Substitutions in a nanobody against a Methanococcus voltae exosome subunit

Target, the exosome subunit (possibly one domain of it): MVNSIKISTIANATEDEEKVLDAISFFIPDIIDDEDVDLEITETEGCFENPINIFSAKLKNKKAKITYDYIVDMLKQNTKNVEDLKNDLDLRIEKNAIYLRFDKQKAYLNECILSEGDDTVRVLIKFKLFKPSGKEEEVKRLFLERLDSKSVF

Starting nanobody, numbered sequentially along the chain: QVQLQESGGGLVQAGGSLTLSCAVSGLPVSKLGMGWFRQAPGKEREFVAAISKLFGITYYTDSVKGRFTISRDNAKNTVFLQMNSLKPEDTAVYYCAAVGRKPRHDAHSEELYDYWGQGTQVTVSS

In silico complex, binder last:
Amino acid sequence: MVNSIKISTIANATEDEEKVLDAISFFIPDIIDDEDVDLEITETEGCFENPINIFSAKLKNKKAKITYDYIVDMLKQNTKNVEDLKNDLDLRIEKNAIYLRFDKQKAYLNECILSEGDDTVRVLIKFKLFKPSGKEEEVKRLFLERLDSKSVF
Amino acid sequence: QVQLQESGGGLVQAGGSLTLSCAVSGLPVSKLGMGWFRQAPGKEREFVAAISKLFGITYYTDSVKGRFTISRDNAKNTVFLQMNSLKPEDTAVYYCAAVGRKPRHDAHSEELYDYWGQGTQVTVSS
């Protein structure tokens, strides 16, 4: 069902790397081991040739499903998150994927808060679907079903 | 079951270096958050350094930043504390500690750690 999950953020090269990784790690449950995560840090330049780093943590298959359940259980404890998602979920879905954005500073402080700001941790959830068409509606149905389901964590 | 054994302590002159080792048995070190604490005579045990399970994120108390380095070797199932530019104030018994959960900003809190070693003495002469 859930095929992969990518947790990523963009940071100025002057940002403390370990703090950025700590914010990403907030979205990964303790049962996940280091070898289950494909971590990449890419040095590049932003729009004004300023140095930036792109941090990307990827999980696949069973480990992605576990992480998906963890993130959904965590975000739904805040009723504002649930309200925002139910109001605008269509805007977060493209093809077989859901895109979520969380406040990076709040994540560093152990708070799971959806954000439309610039400084975010981005979570990309890809579903493996067997339907040839209607993928976006199926993704929406699956996510809403999970959101309304009993917490696993 | 999880057991920690420190080694590498000893007497060293100020400005010198020393490497502490913590051999882990009972679980792979890759499944543990690891920390080092120290206790000087007449003082409470204090946090020195920690390394997280996920991503190997390191944490240090301010007085050792730039001088001490925590690392782990999964193949040897061992955690190390490299101590450089040692000062008499670093004289203490050093304890290795472990936790099954990942430490975060509260890695300094000894209450988070479930497993402790016996300690190894480090003495820095002036």
């Amino acid at each position: 069902m859930v095929n992969s999950i990518k947790i990523s953020t963009i940071a100025n090269a002057t940002e403390d790397e370990e703090k950025v990784l700590d914010a990403i790690s907030f979205f990964i449950p303790d049962i996940i081991d280091d070898e289950d995560v494909d971590l990449e840090i890419t040095e590049t330049e932003g729009c004004f040739e300023n140095p930036i780093n792109i941090f990307s943590a990827k999980l696949k298959n069973k480990k992605a499903k576990i992480t998906y359940d963890y993130i959904v259980d965590m975000l739904k404890q805040n009723t504002k998150n649930v309200e925002d998602l139910k109001n605008d979920l269509d805007l977060r879905i493209e093809k077989n994927a859901i895109y979520l954005r969380f406040d990076k500073q709040k994540a560093y402080l152990n708070e799971c808060i959806l954000s439309e700001g610039d400084d975010t941790v981005r979570v990309l959830i890809k579903f493996k679907l067997f339907k040839p068409s209607g993928k976006e509606e199926e993704v929406k149905r699956l996510f809403l079903e999970r959101l309304d389901s009993k917490s696993v964590f | 079951q999880v057991q920690l054994q420190e080694s590498g302590g000893g007497l060293v002159q100020a400005g010198g270096s020393l490497t502490l080792s913590c051999a882990v048995s009972g679980l792979p070190v890759s499944k543990l958050g690891m920390g080092w604490f120290r206790q000087a005579p007449g003082k409470e045990r204090e946090f020195v350094a920690a390394i997280s399970k996920l991503f190997g994120i390191t944490y240090y108390t301010d007085s050792v930043k730039g001088r001490f380095t925590i690392s782990r070797d999964n193949a040897k199932n061992t955690v190390f504390l490299q101590m450089n530019s040692l000062k008499p104030e670093d004289t203490a018994v050093y304890y290795c500690a472990a936790v099954g959960r990942k430490p975060r900003h509260d890695a300094h809190s000894e209450e988070l750690y479930d497993y402790w070693g016996q300690g190894t003495q480090v003495t820095v002469s002036s």

All structures and binding effects here are computed predictions, not experimental measurements.

Round 1. With K31R+K102R, predicted binding held steady, and the starting design remained the incumbent. In CDR1, Lys31 had formed a salt bridge with target Asp33, which Arg31 only grazed. In CDR3, Arg102 kept the lysine's hydrogen bonds to the target backbone at Ser25 and Ile28, added one at Pro29 and paired with Asp30. Binder Arg104 lost its bond to the target's Tyr108 backbone, so gains and losses may have cancelled.

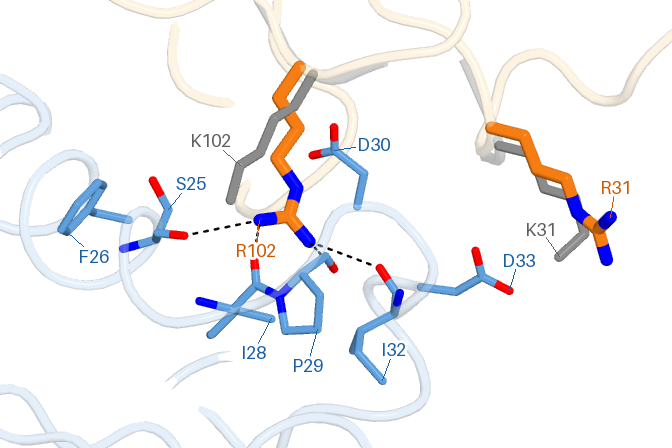
K31R+K102R near target Ser25, Ile28, Pro29, Asp30 and Asp33, with old side chains gray, new ones orange and target residues blue. These views use one predicted model apiece and draw its polar contacts as dashes; the text goes by what most predictions agree on, which may be fewer bonds.

Round 2. The outcome of K102N was a gain in predicted binding, and this design became the incumbent. Asn102 gave up the lysine's contacts with target Ser25 and Ile28 and bonded to Asp30 through its own backbone. Binder Tyr59 gained a hydrogen bond to target Asp22, and binder Arg101 came to rest against Asp30. The benefit may have come from these neighbors settling in.

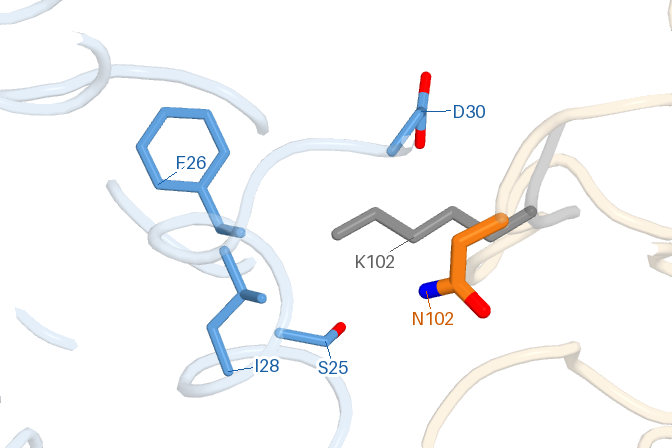
K102N beside target Ser25, Ile28 and Asp30.

Round 3. Applied to the incumbent, N102K+R104G strongly disfavored binding in the model and was dropped. Lys102 regained its bonds to the target's Ser25 and Ile28 backbone. Arg104 in CDR3 had formed a salt bridge with target Asp22, lain against Phe26, and hydrogen-bonded to Asn110 and the backbone of Asp22, Ala107 and Tyr108. Glycine, lacking a side chain, merely brushed Asp22. That loss was the likelier cause, though both substitutions may have contributed.

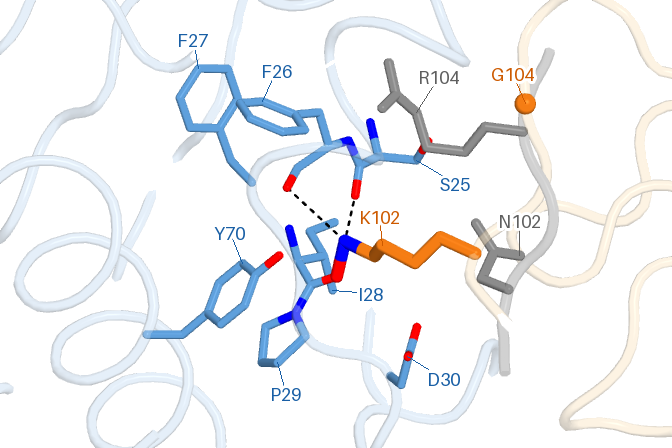
N102K+R104G with target Ser25, Phe26, Ile28 and Asp30.

Round 4. Carrying K31R, the binder was predicted to attach about as firmly, so the incumbent stayed. Arg31 preserved the salt bridge to target Asp33 and added some packing against it. Either positive side chain apparently served here.

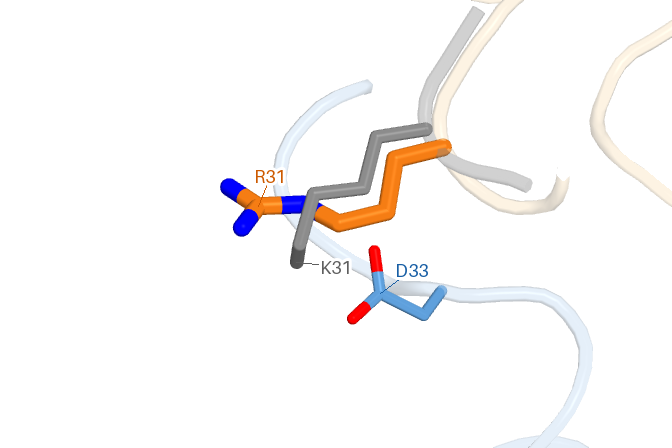
K31R next to target Asp33.

Round 5. When I57V+N102K was tried, modelled binding fell sharply, and neither substitution was kept. In CDR2, the shorter Val57 still sat against target Glu18 and Leu21 but no longer reached Asp22. Lys102 lay along target Ser25, bonded to the Ile28 backbone and formed a salt bridge with Asp30. The pair undid round 2, but these reasonable-looking contacts did not explain so large a drop.

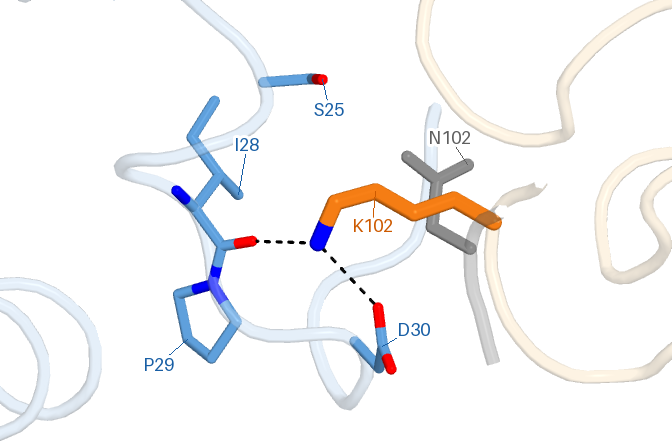
N102K with target Ser25, Ile28 and Asp30.

Round 6. The result of N102R+H105F was a loss of predicted binding, leaving the incumbent in place. Arg102 traded the asparagine's bond to target Asp30 for one to the Ile28 backbone. His105 in CDR3 had bonded to target Asp22 and both packed and bonded at Tyr108, whereas Phe105 found no lasting contact. Binder Arg104 also lost its bond to the target's Ala107 backbone, so the pair may have disturbed the loop's seating.

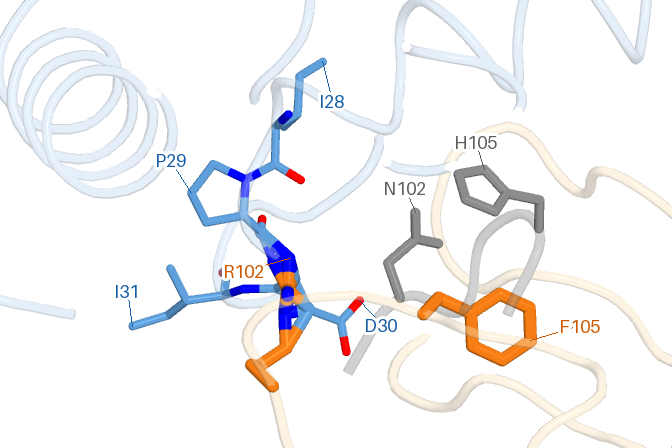
N102R+H105F near target Ile28, Pro29 and Asp30, with the old binder laid onto the new pose.

Round 7. On the incumbent, R101K+H105V was computed to be roughly neutral and was not adopted. In CDR3, Lys101 leaned on target Asp30 as the arginine had, conserving the positive charge. Val105 lost the histidine's hydrogen bonds and only skimmed target Tyr108 and Asn110. Those bonds therefore looked dispensable, at least alongside Lys101.

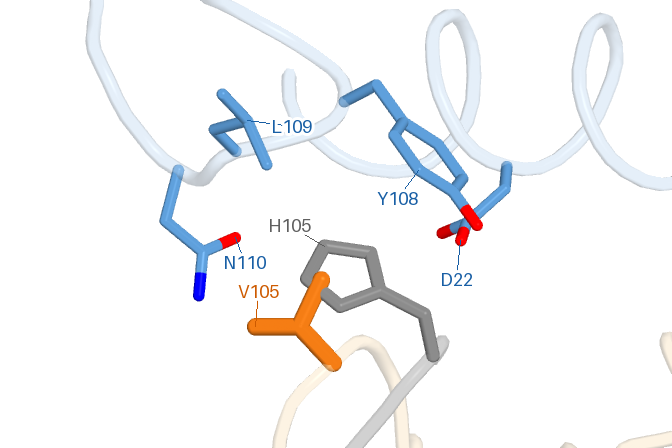
H105V with target Asp22, Tyr108 and Asn110.

Round 8. With Y59V, the binder was expected to hold on about equally well, and the incumbent stood. Valine could not replace the hydrogen bond from this CDR2 tyrosine to target Asp22 and made no stable contact. That bond seemed to contribute little, making it a doubtful explanation for round 2.

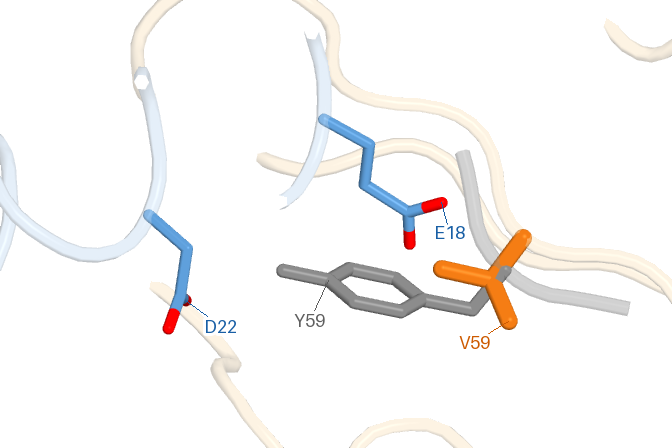
Y59V near target Glu18 and Asp22.

Round 9. On trying I57V+G100P, binding rose according to the model, giving a new incumbent. Val57 again kept target Glu18 and Leu21 while losing Asp22, and binder Leu54 picked up packing against target Asp33. Neither glycine nor proline at CDR3 position 100 made steady contact with the target. Proline restricts the backbone and may have helped hold the loop in shape, but its effect was not isolated.

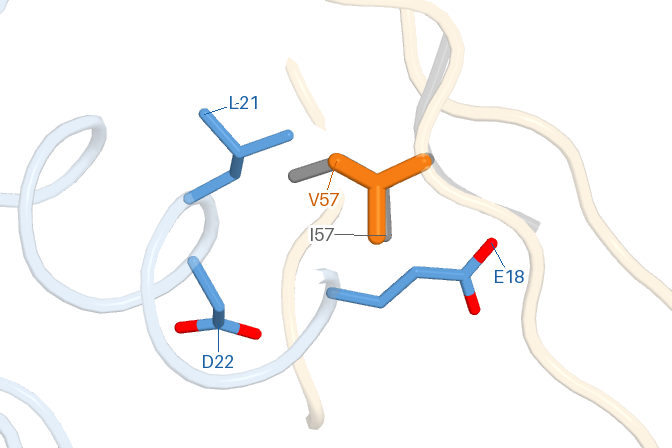
I57V against target Glu18, Leu21 and Asp22.

Round 10. The outcome of R104G+H105P was a large loss of predicted binding, and the pair was discarded. Gly104 retained none of the arginine's network around target Asp22, Phe26 and Ala107 to Asn110. Pro105 lost the histidine's bonds and scarcely reached target Asn110. Since valine had been tolerated at 105, the missing arginine was the main suspect, though proline could also have distorted the loop.

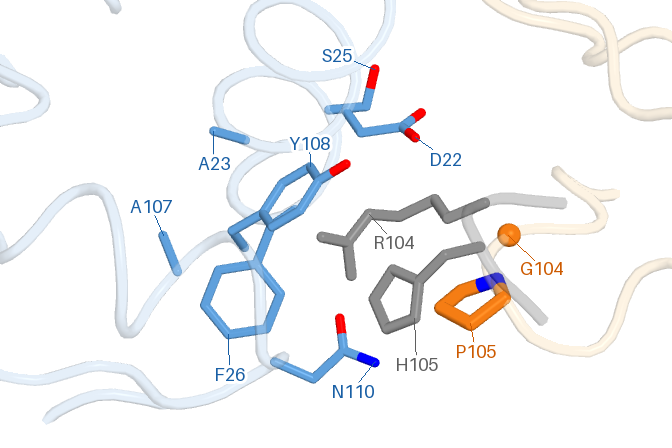
R104G+H105P with target Asp22, Phe26, Ala107, Tyr108 and Asn110.

Round 11. Applied to the incumbent, N102K+P103L favored binding in the model and was carried forward. Lys102 exchanged the backbone bond to target Asp30 for its original contacts with Ser25 and Ile28. Binder Leu54 shifted from target Asp33 and Asp34 toward Ser25, while Leu103, like the proline, had no steady partner. Lysine had fared worse than asparagine in the starting loop, so its value may have depended on the backbone shape allowed by Pro100 and Leu103.

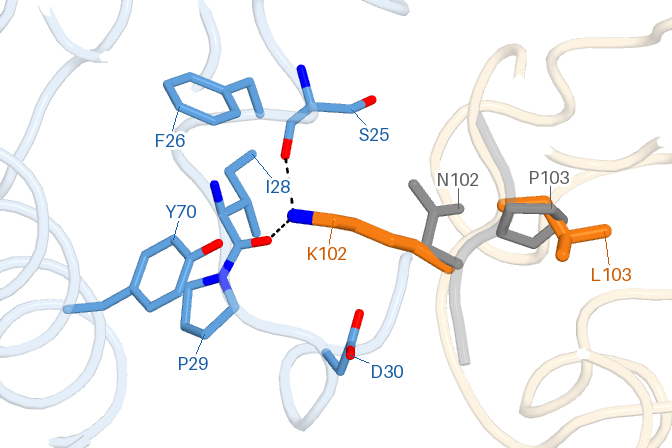
N102K+P103L beside target Ser25, Ile28 and Asp30.

Round 12. Carrying F55I+K102M, the binder was predicted to attach far less firmly, and the incumbent was retained. The model could not place this variant reliably, so its new contacts were unknown. Phe55 in CDR2 had covered a hydrophobic patch of target Leu21, Ile24, Ile28, Val37 and Leu39. Isoleucine might fill that patch poorly, and methionine lacks the amine that lysine offered the target backbone. Either could have mattered.

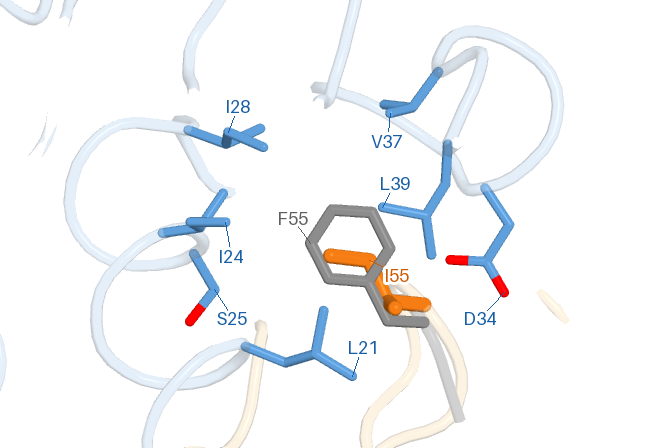
F55I with target Leu21, Ile24, Ile28, Val37 and Leu39.

Round 13. When G56Q was tried, computed binding stayed about level, and the substitution was not kept. Gly56 in CDR2 had just brushed target Glu18, and glutamine did no more at Asp34. Binder Lys102 gained a backbone bond to target Asp30 without evident benefit. Position 56 appeared peripheral.

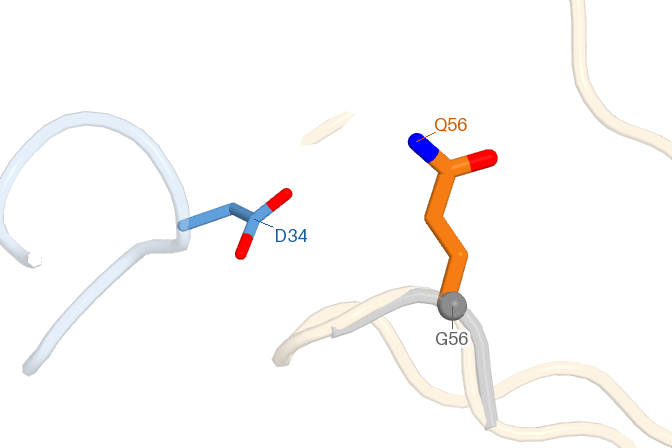
G56Q near target Asp34.

Round 14. The result of R104G+H105P, now on the newer incumbent, was again a large predicted loss, and it was set aside. Pro105 rested against target Asp22 and binder Phe55 gained contact with target Ser25, but Gly104 hardly reached Asp22. That packing apparently could not replace the lost salt bridge and hydrogen bonds.

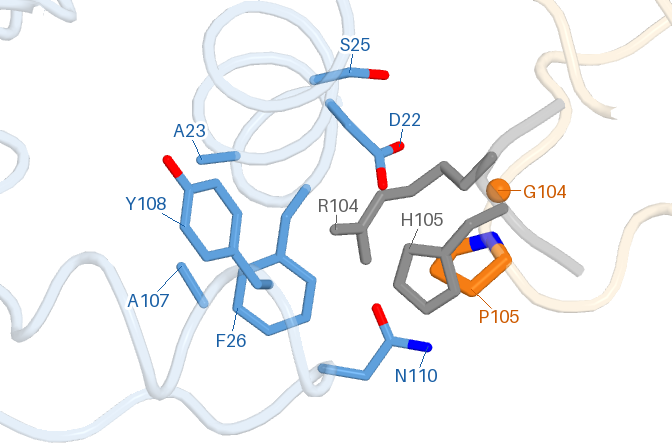
R104G+H105P with target Asp22, Ser25, Phe26 and Tyr108.

Round 15. Added to the incumbent, R101H+K102R strongly disfavored modelled binding and was dropped. His101 hydrogen-bonded to target Asp30, and Arg102 added a salt bridge there while keeping the lysine's contacts. However, Lys53 in the binder's CDR2 moved against Asp30 and lost both its bond to the target's Ile32 backbone and its salt bridge with Asp33. Binder Arg104 also left target Ser25. These losses, or histidine's weaker charge, may have outweighed the new contacts.

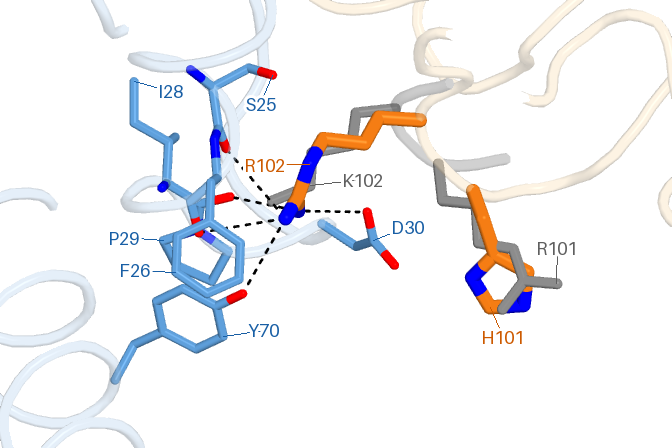
R101H+K102R with target Ser25, Ile28 and Asp30.

Round 16. With L54M+R101D, the binder was expected to hold much less firmly, so the incumbent stayed. In CDR2, Met54 extended the leucine's packing on target Ser25 and Ile28 to Ile32, Asp34 and Val37. Asp101, though, put a negative charge close to target Asp30, and binder Lys53 again lost its salt bridge with Asp33. Repulsion was a plausible cause, although methionine was never tested alone.

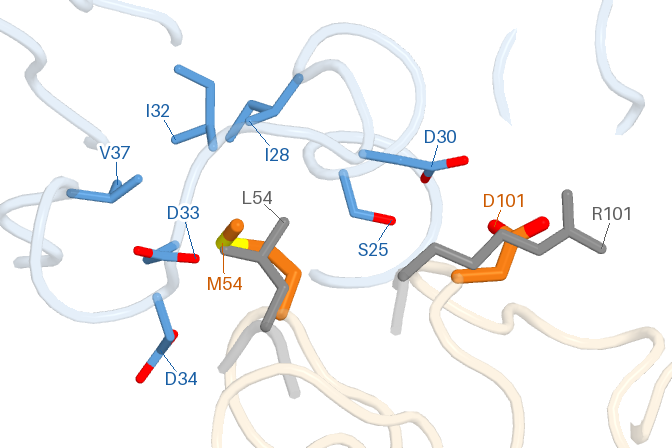
L54M+R101D with target Ser25, Ile28, Asp30, Ile32, Asp34 and Val37.

Round 17. On trying Y59W+R104H, predicted binding dropped steeply, and the pair was rejected. Trp59 lost the tyrosine's hydrogen bond to target Asp22. His104 still contacted target Asp22 and Phe26, but lacked the salt bridge and the bonds to Ala107, Tyr108 and Asn110. Given round 8, the shorter, mostly neutral histidine was the likelier problem, though tryptophan's bulk was not ruled out.

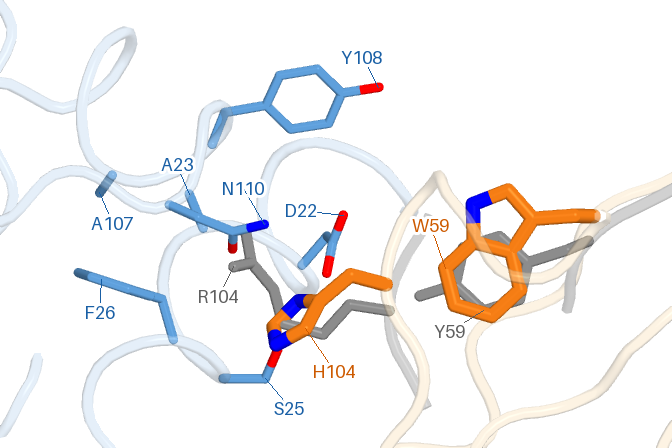
Y59W+R104H with target Asp22, Phe26, Ala107, Tyr108 and Asn110.

The best design came from round 11 and was predicted to bind far better than the start, with a confidently modelled interface. Its net substitutions were I57V+G100P+P103L, position 102 having returned to lysine.

Final sequence: QVQLQESGGGLVQAGGSLTLSCAVSGLPVSKLGMGWFRQAPGKEREFVAAISKLFGVTYYTDSVKGRFTISRDNAKNTVFLQMNSLKPEDTAVYYCAAVPRKLRHDAHSEELYDYWGQGTQVTVSS

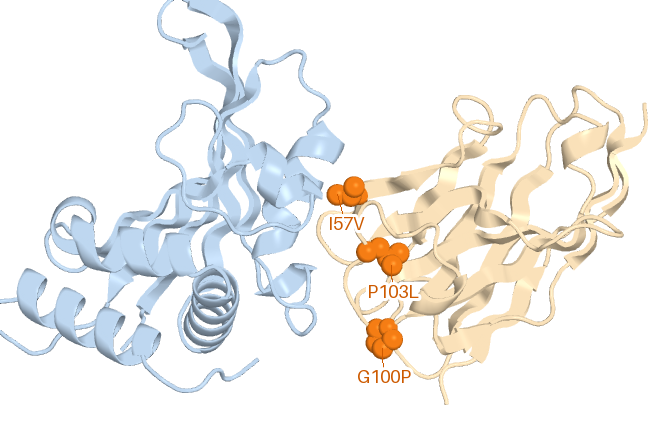
The final complex, with the target pale blue, the binder pale orange and side chains that differ from the start as orange spheres.

For this target, the predictions favored positive side chains facing its aspartates, around a hydrophobic CDR2 contact. Binder Arg104 had the strongest case, with the length and charge to join target Asp22 to the Ala107–Asn110 region. Every design that replaced it fared far worse, though each carried a second substitution. Aromatic Phe55 covered the target's hydrophobic patch, flanked by aliphatic Leu54 and Val57. Binder Thr58 bonded to target Glu18 and Lys53 paired with Asp33, but neither was varied.

The model accepted lysine or arginine at binder position 31, facing target Asp33, and at 101, facing Asp30. Position 102 suited a hydrogen-bonding side chain, asparagine or lysine depending on its neighbors. Pro100 and Leu103 belonged to improved designs without steady target contacts, suggesting that CDR3 shape mattered. Positions 56, 59 and 105 each tolerated some change. The predictions argued against shortening Arg104, placing an acid near target Asp30, replacing Phe55 and Lys102 together, or adding contacts at the expense of Lys53's salt bridge.